# A nanobody against a Stenotrophomonas peptidase domain

The surface this nanobody covers is a patch of short strands and their connecting loops, with hydrophobic side chains in the middle and charged ones around the rim. It belongs to a Stenotrophomonas protein containing a peptidase S24/S26A/S26B/S26C domain, and the sequence shown may be only part of that protein. All structures and binding outcomes here are predictions, with no experimental measurement behind them.

Target: MEAVSLGDCSAGERTGASVAYVSVKDDLNAPALEAGDVLLVDLGVTRWGYDGVYVVDINGEPVVRFVQDRGGGRLYVYCLSLMDQGQSLPCEAVSILAAAKAVTKTRRIA

Starting nanobody: DVQLQESGGGLVQAGGSLRLSCAASGSKGPMFLMGWWRQAPGKEREFVARITRNGNEKLADSVKGRFTISIDSAENTLALQMNRLKPEDTAVYYCFAWNSGEYWGQGTQVTVSS

Predicted starting complex, target first:
């Protein structure tokens, strides 16, 4: 674990690229992410670097969440449709598995 | 449909070693993450270890330094090397895989006698 000496969570380490597609299974992050959407994620991103969507590890369980900087070395982890029910955590307590880079939106036509 | 097949469980004396394996079939590519959870009688299922397809590992504090997790992401094959086993490690060990949804194996019994 890397020490955060400046209260800034922006120092991310990038390793060799590895990308995956992750389907959105619910509407917890609606309207930005809706069930049936597909995220392109970069597993080389293991630390927060910008406000956005990440795959994070909650006690061994991967989940898709918005993560934003709250200053002072803290990050806010939340579902967009439930923004007021998020968690403010120290950067080192937020275990990031991947960053979302793109989304393919699904639109019903029939 | 993804199916997970565990192997390698059994009875072993304290201080001994076992290697668990899990093969995923029915998948068209590597899983995002694979891992191991365990459940002792009368207890809730607890996290043991997981690894992402690009090698990001996490192990529970109770097994750090004794267990090693590895994955061959090209073949969706997961391994857990368990060394210096303790009676507290006695449990059913479940293979777990995640790629947007959860997949669980049937479990394999590990019994560590004192």
């Amino acid at each position: 674990m890397e020490a955060v000496s400046l209260g800034d969570c922006s120092a991310g380490e990038r390793t060799g690229a590895s990308v995956a597609y992750v389907s959105v299974k619910d509407d917890l992050n609606a309207p930005a992410l809706e069930a049936g959407d597909v995220l392109l994620v970069d597993l080389g991103v293991t630390r927060w670097g910008y406000d956005g969507v990440y795959v994070v590890d909650i006690n061994g369980e991967p989940v898709v969440r918005f993560v934003q900087d709250r200053g002072g070395g803290r990050l806010y982890v939340y579902c967009l449709s439930l923004m007021d029910q998020g968690q403010s955590l120290p950067c080192e307590a937020v275990s990031i598995l991947a960053a979302a880079k793109a989304v393919t939106k699904t639109r019903r036509i029939a | 449909d993804v199916q997970l097949q565990e192997s390698g469980g059994g009875l072993v004396q304290a201080g001994g070693s076992l290697r668990l394996s899990c093969a995923a079939s029915g998948s068209k590519g590597p899983m995002f993450l694979m891992g191991w959870w365990r459940q002792a009688p009368g207890k809730e299922r607890e996290f043991v270890a997981r690894i992402t397809r690009n090698g990001n590992e996490k192990l529970a504090d109770s097994v750090k330094g004794r267990f090693t997790i590895s994955i061959d992401s090209a073949e969706n094959t997961l391994a857990l090397q368990m060394n210096r086993l303790k009676p507290e490690d006695t449990a059913v060990y479940y293979c777990f895989a995640w790629n947007s949804g959860e997949y669980w194996g049937q479990g394999t019994q590990v019994t560590v006698s004192s």

Residues are numbered sequentially along each chain, without an antibody numbering scheme. At the start, binder F32 and W98 cover a hydrophobic patch formed by target V22, L43, V55, P62, L97 and A98. Framework W37 and F47 rest on target G60. Mutations are always in the binder, and each variant is compared with the parent sequence, the best design up to that point.

## 1. L33→V/N54→D

L33 in CDR1 packs against target P62. N54 in CDR2 touches target S18 and L43 and hydrogen-bonds to the L43 backbone. With both replaced, the modelled interaction gets much weaker.

No reliable pose emerges. Valine may be too short to reach the proline, or aspartate may place an unwelcome charge beside L43, but the two effects cannot be separated.

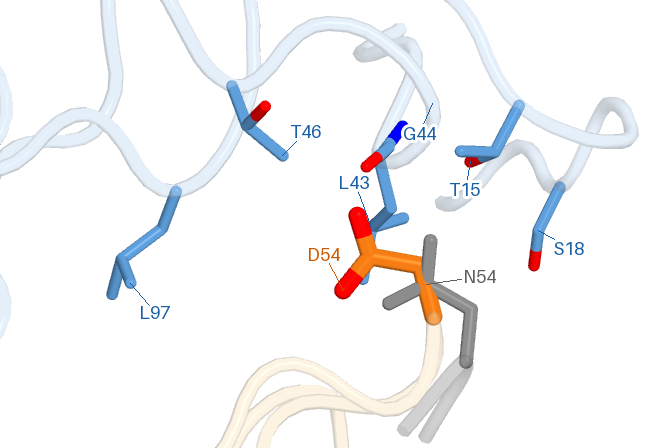
N54→D laid onto the parent's pose near target S18, L43 and G44, with the old side chain gray, the new one orange and target residues blue. Each close-up shows one of several predicted models, with close polar atoms joined by dashes; the text follows the consensus of the predictions, so the two can differ.

## 2. N54→Q

Here only N54, the neighbour of target S18 and L43, changes. The result is a far weaker modelled interaction.

Again the binder has no dependable placement. Glutamine keeps the amide but adds a methylene, so the likely problem is a side chain too long for this spot.

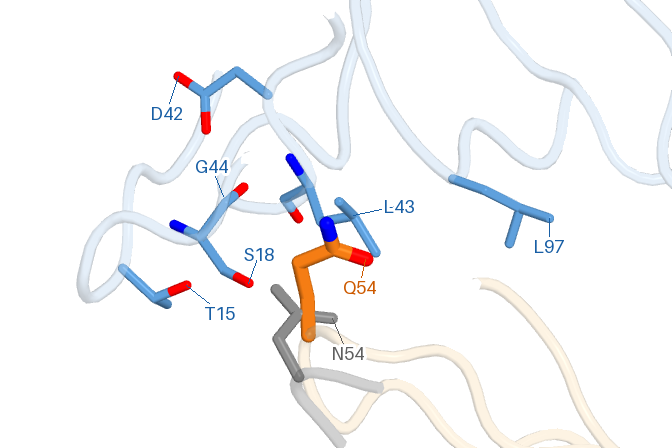
N54→Q laid onto the parent's pose beside target S18, D42 and L43.

## 3. K58→R/G101→I

K58 in CDR2 forms a salt bridge with target D57, while G101 in CDR3 has no consistent contact. The modelled interaction gets stronger, and this variant becomes the parent sequence.

R58 keeps the salt bridge, and I101 just grazes target K25. Arginine might engage the carboxylate better, or replacing glycine might stiffen CDR3. This variant alone cannot tell us which.

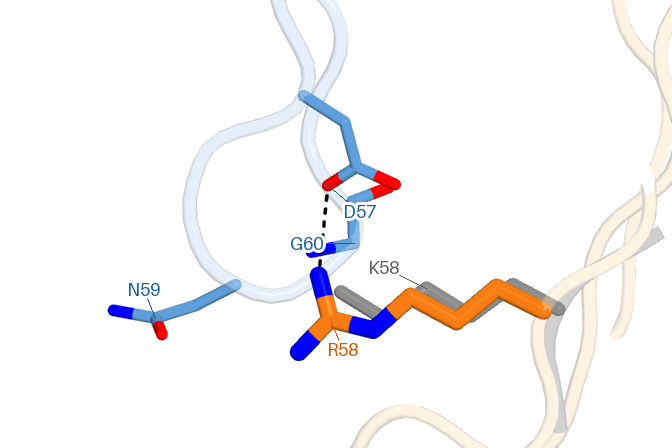
K58→R with target D57, N59 and G60.

## 4. R58→K

R58, paired with target D57, returns to lysine while I101 stays. The modelled interaction is essentially unchanged, and the parent keeps R58.

Lysine makes the same salt bridge, so either positive side chain seems to serve. By inference, the previous gain comes mainly from position 101.

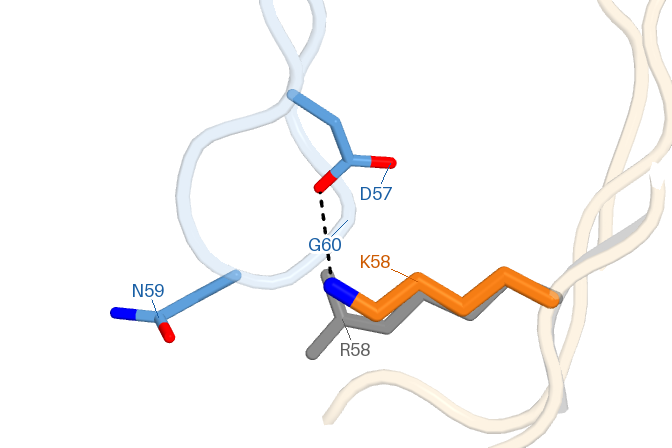
R58→K with target D57, N59 and G60.

## 5. I101→Q

I101 only brushes target K25. With glutamine there, the modelled interaction holds about level, and I101 stays.

Q101 finds no lasting contact, the pose shifts, and binder R53 loses its packing against target A20. Isoleucine's own contact thus appears dispensable. Perhaps what helps is simply having a residue less flexible than glycine.

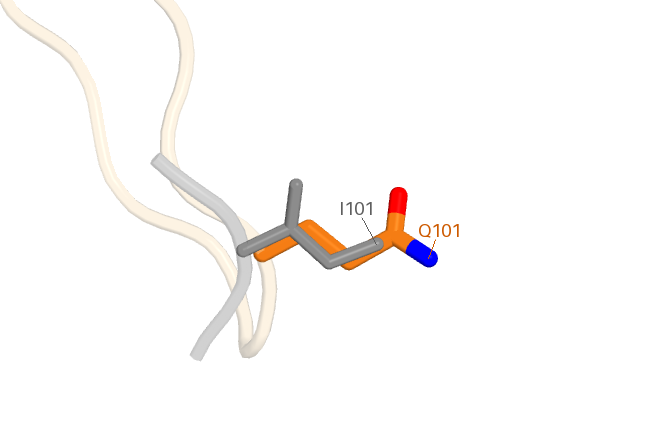
I101→Q with the parent laid onto the variant's pose, where no target residue is close enough to be drawn.

## 6. L33→Y

L33 sits against the ring of target P62. Tyrosine in its place makes the modelled interaction much weaker.

The complex cannot be placed with confidence. Aromatic rings often pack well on proline, but this site may be fitted closely to leucine's size and shape.

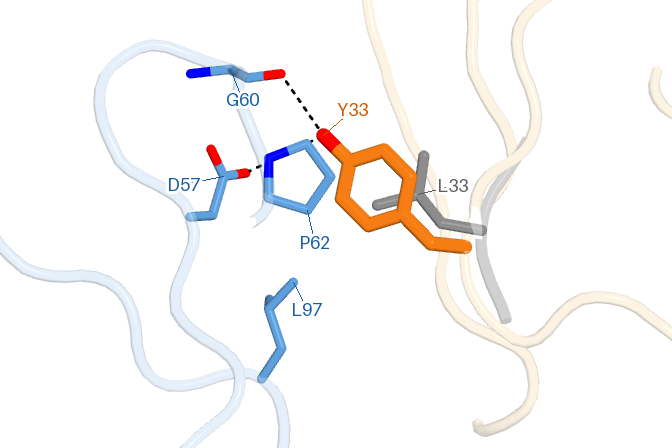
L33→Y among target D57, G60, P62 and L97.

## 7. F96→I

F96, at the base of CDR3, also packs against target P62. The modelled interaction weakens sharply with isoleucine.

There is no trustworthy pose to inspect. Isoleucine is hydrophobic too, but it probably cannot replace the reach and flat face of a ring.

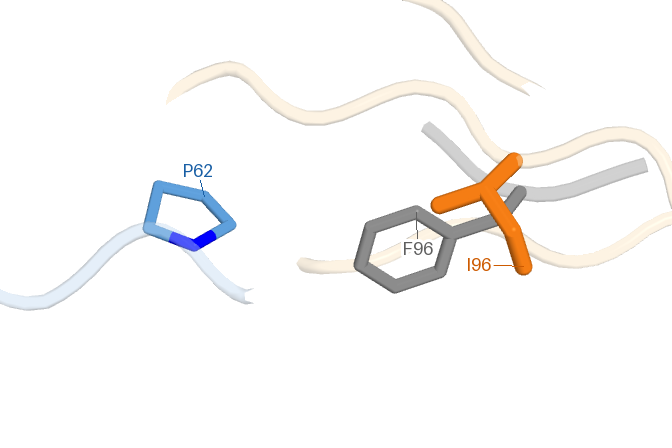
F96→I next to target P62.

## 8. F96→V

The same phenylalanine over target P62 now becomes valine. Once more, the modelled interaction is far weaker.

No convincing pose forms. Two β-branched aliphatic residues have now fared alike, which suggests that hydrophobicity alone is not enough here.

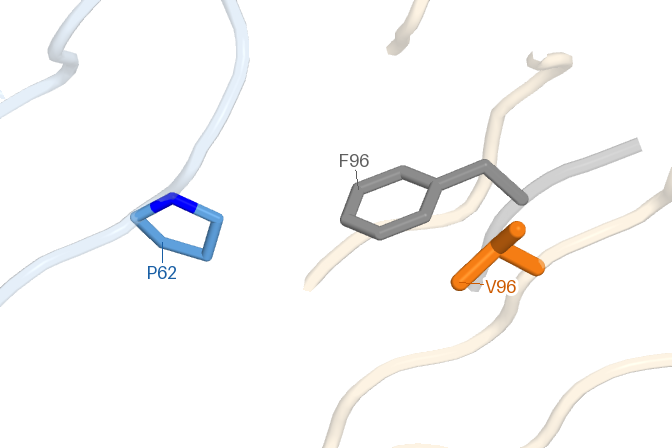
F96→V next to target P62.

## 9. T52→M

T52 in CDR2 lies against target L97 in the parent. Changing it to methionine greatly weakens the modelled interaction.

The binder's position becomes uncertain. A long side chain may crowd this part of the interface, or the loop may depend on threonine for its shape.

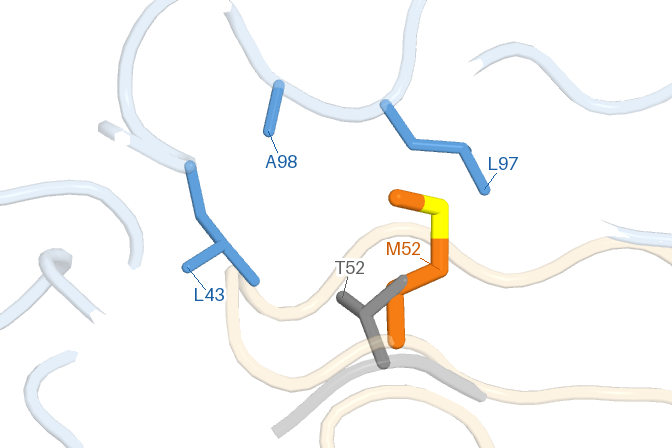
T52→M laid onto the parent's pose near target L43, L97 and A98.

## 10. F96→W

Tryptophan replaces the F96 ring that rests on target P62. The modelled interaction is about as strong as before, and the parent retains F96.

The pose is different, however, with W96 packing against target P90 and A93. Aromatic residues seem better tolerated here than the smaller aliphatics, but this result does not show that tryptophan fits the original site.

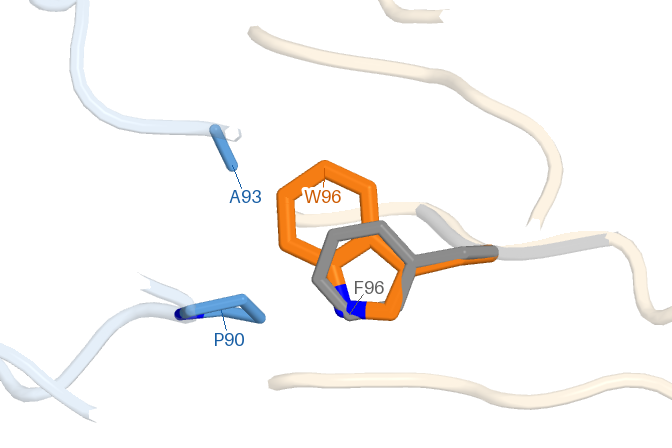
F96→W near target P90 and A93, with the parent laid onto the variant's pose.

## 11. F32→L/I101→M

F32 in CDR1 reaches across target V22, V41, L43, V55, L97 and A98, whereas I101 lightly touches target K25. Together, the mutations leave the modelled interaction much weaker.

No reliable pose remains. F32→L is the likelier cause, since leucine would fill less of the hydrophobic patch and position 101 has already tolerated glutamine. Neither mutation is tested alone, though.

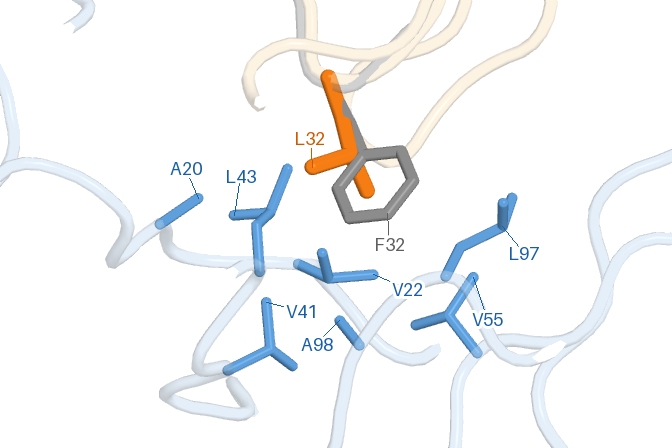
F32→L laid onto the parent's pose among target V22, V41, L43, V55, L97 and A98.

## 12. L33→F/G55→A

L33 contacts target P62, and binder G55 in CDR2 has no regular partner. This pair brings a large drop in the strength of the modelled interaction.

The pose is again unresolved. Phenylalanine may fit as poorly as tyrosine at position 33, but alanine could also disturb a turn that needs glycine.

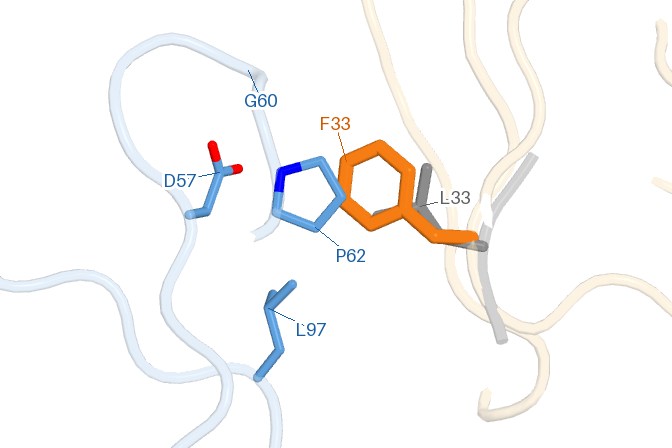
L33→F among target D57, G60, P62 and L97.

## 13. E102→K

E102 in CDR3 sits close to target E61, another negative charge. With lysine, the modelled interaction gets much stronger, and the variant becomes the parent sequence.

K102 forms a salt bridge with E61, although binder R53 no longer packs against target A20. The gain probably comes from removing a repulsion and adding an attraction in one step.

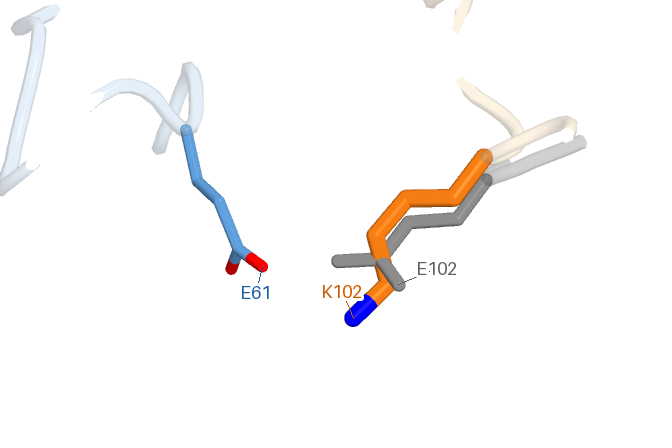
E102→K beside target E61.

## 14. S100→Y/I101→L

In CDR3, S100 hydrogen-bonds to the backbone of target S23 and touches S23 and K25. I101 now packs against K25 as well. The modelled interaction gets weaker with these mutations, so the parent stands.

Y100 spreads over target V22 through D26 and V64, hydrogen-bonding to D26 instead of the S23 backbone, while L101 still touches K25. Binder W98 leaves target V22, picking up V64 and a hydrogen bond to the P62 backbone, and binder T52 gains contact with target L97. Tyrosine may push CDR3 out of a better arrangement, although its effect is not isolated. More contacts need not mean stronger predicted binding.

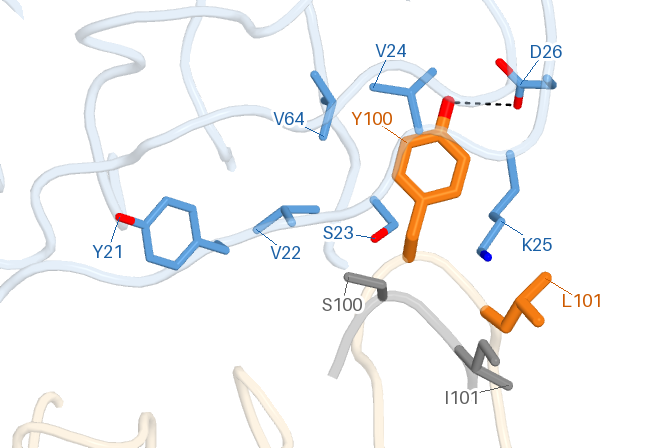
S100→Y/I101→L along target Y21 to D26, with V64 nearby.

## 15. R50→E

R50 in CDR2 makes a salt bridge with target D57 and a hydrogen bond with target S95. Reversing its charge makes the modelled interaction far weaker.

E50 lies against D57 with a like charge, both polar links are gone, and binder F96 comes off target P62. Binder F32 gains contact with target V41, and binder T52 and N56 with target L43, but these evidently do not compensate. Repulsion at D57 is the likely cause.

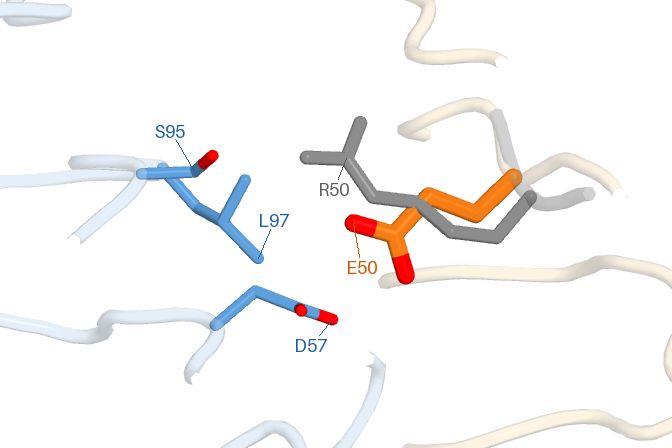
R50→E with target D57, S95 and L97.

## 16. N54→V

In the current parent, N54 packs against target L43 and hydrogen-bonds to its backbone. Valine yields a stronger modelled interaction and is carried into the parent sequence.

V54 keeps the packing and gives up the hydrogen bond, which is therefore not essential in this parent. A compact nonpolar side chain plausibly suits L43 better than a polar one. That fits the earlier losses with glutamine and, less cleanly, aspartate.

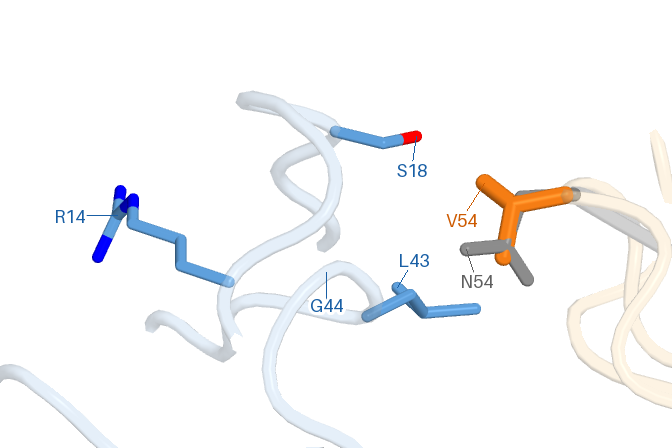
N54→V near target R14, S18, L43 and G44.

## 17. I101→D

I101 rests against target K25. Aspartate makes no appreciable difference to the modelled interaction, and I101 is retained.

D101 forms a salt bridge with K25. Meanwhile binder F32 moves from target V55, L97 and A98 toward A20 and Y21, and binder L33 gains contact with target L97. The altered packing may offset the new charge pair, or an exposed salt bridge may be worth little.

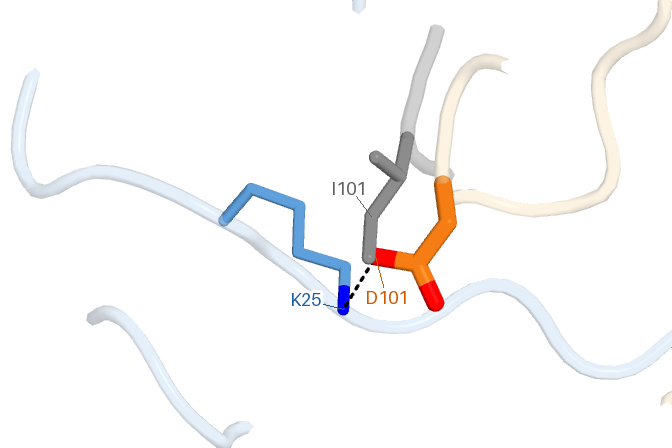
I101→D beside target K25.

## The resulting design

The best design is variant 16, which carries N54→V/K58→R/G101→I/E102→K. Its modelled interaction is much stronger than that of the starting nanobody, and its interface is predicted with confidence.

Final nanobody: DVQLQESGGGLVQAGGSLRLSCAASGSKGPMFLMGWWRQAPGKEREFVARITRVGNERLADSVKGRFTISIDSAENTLALQMNRLKPEDTAVYYCFAWNSIKYWGQGTQVTVSS

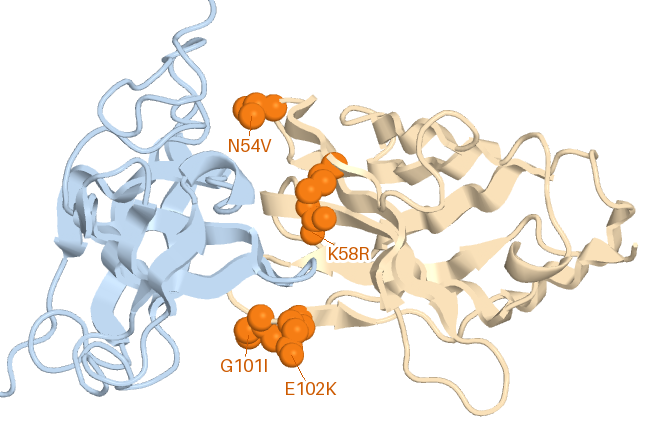
The whole final complex, with the target pale blue, the binder pale orange and the side chains that differ from the start shown as orange spheres.

## What this target wants from a binder

The predictions favor large aromatic side chains over the hydrophobic centre. Binder F32 covers target V22, L43, V55, L97 and A98, and binder W98 covers target V22, V55 and P62. Leucine at 33 and phenylalanine at 96 complete the packing on P62, while framework W37 and F47 cover target G60. W98 and these framework residues are never mutated, so their importance rests on contacts alone.

At the acidic rim, the predictions favor positive charge: arginine at 50 and either arginine or lysine at 58 facing target D57, and lysine at 102 facing target E61. Compact residues suit the other edges, with valine at 54 against target L43, threonine at 52, and serine at 100 bonding to the target S23 backbone. Position 101 is permissive, accepting isoleucine, glutamine or aspartate.

The models argue against negative charge at 50 or 102, longer side chains at 52 or 54, tyrosine at 33, and isoleucine or valine at 96. Shrinking F32 and enlarging S100 also look unfavorable, although each is seen only alongside another mutation.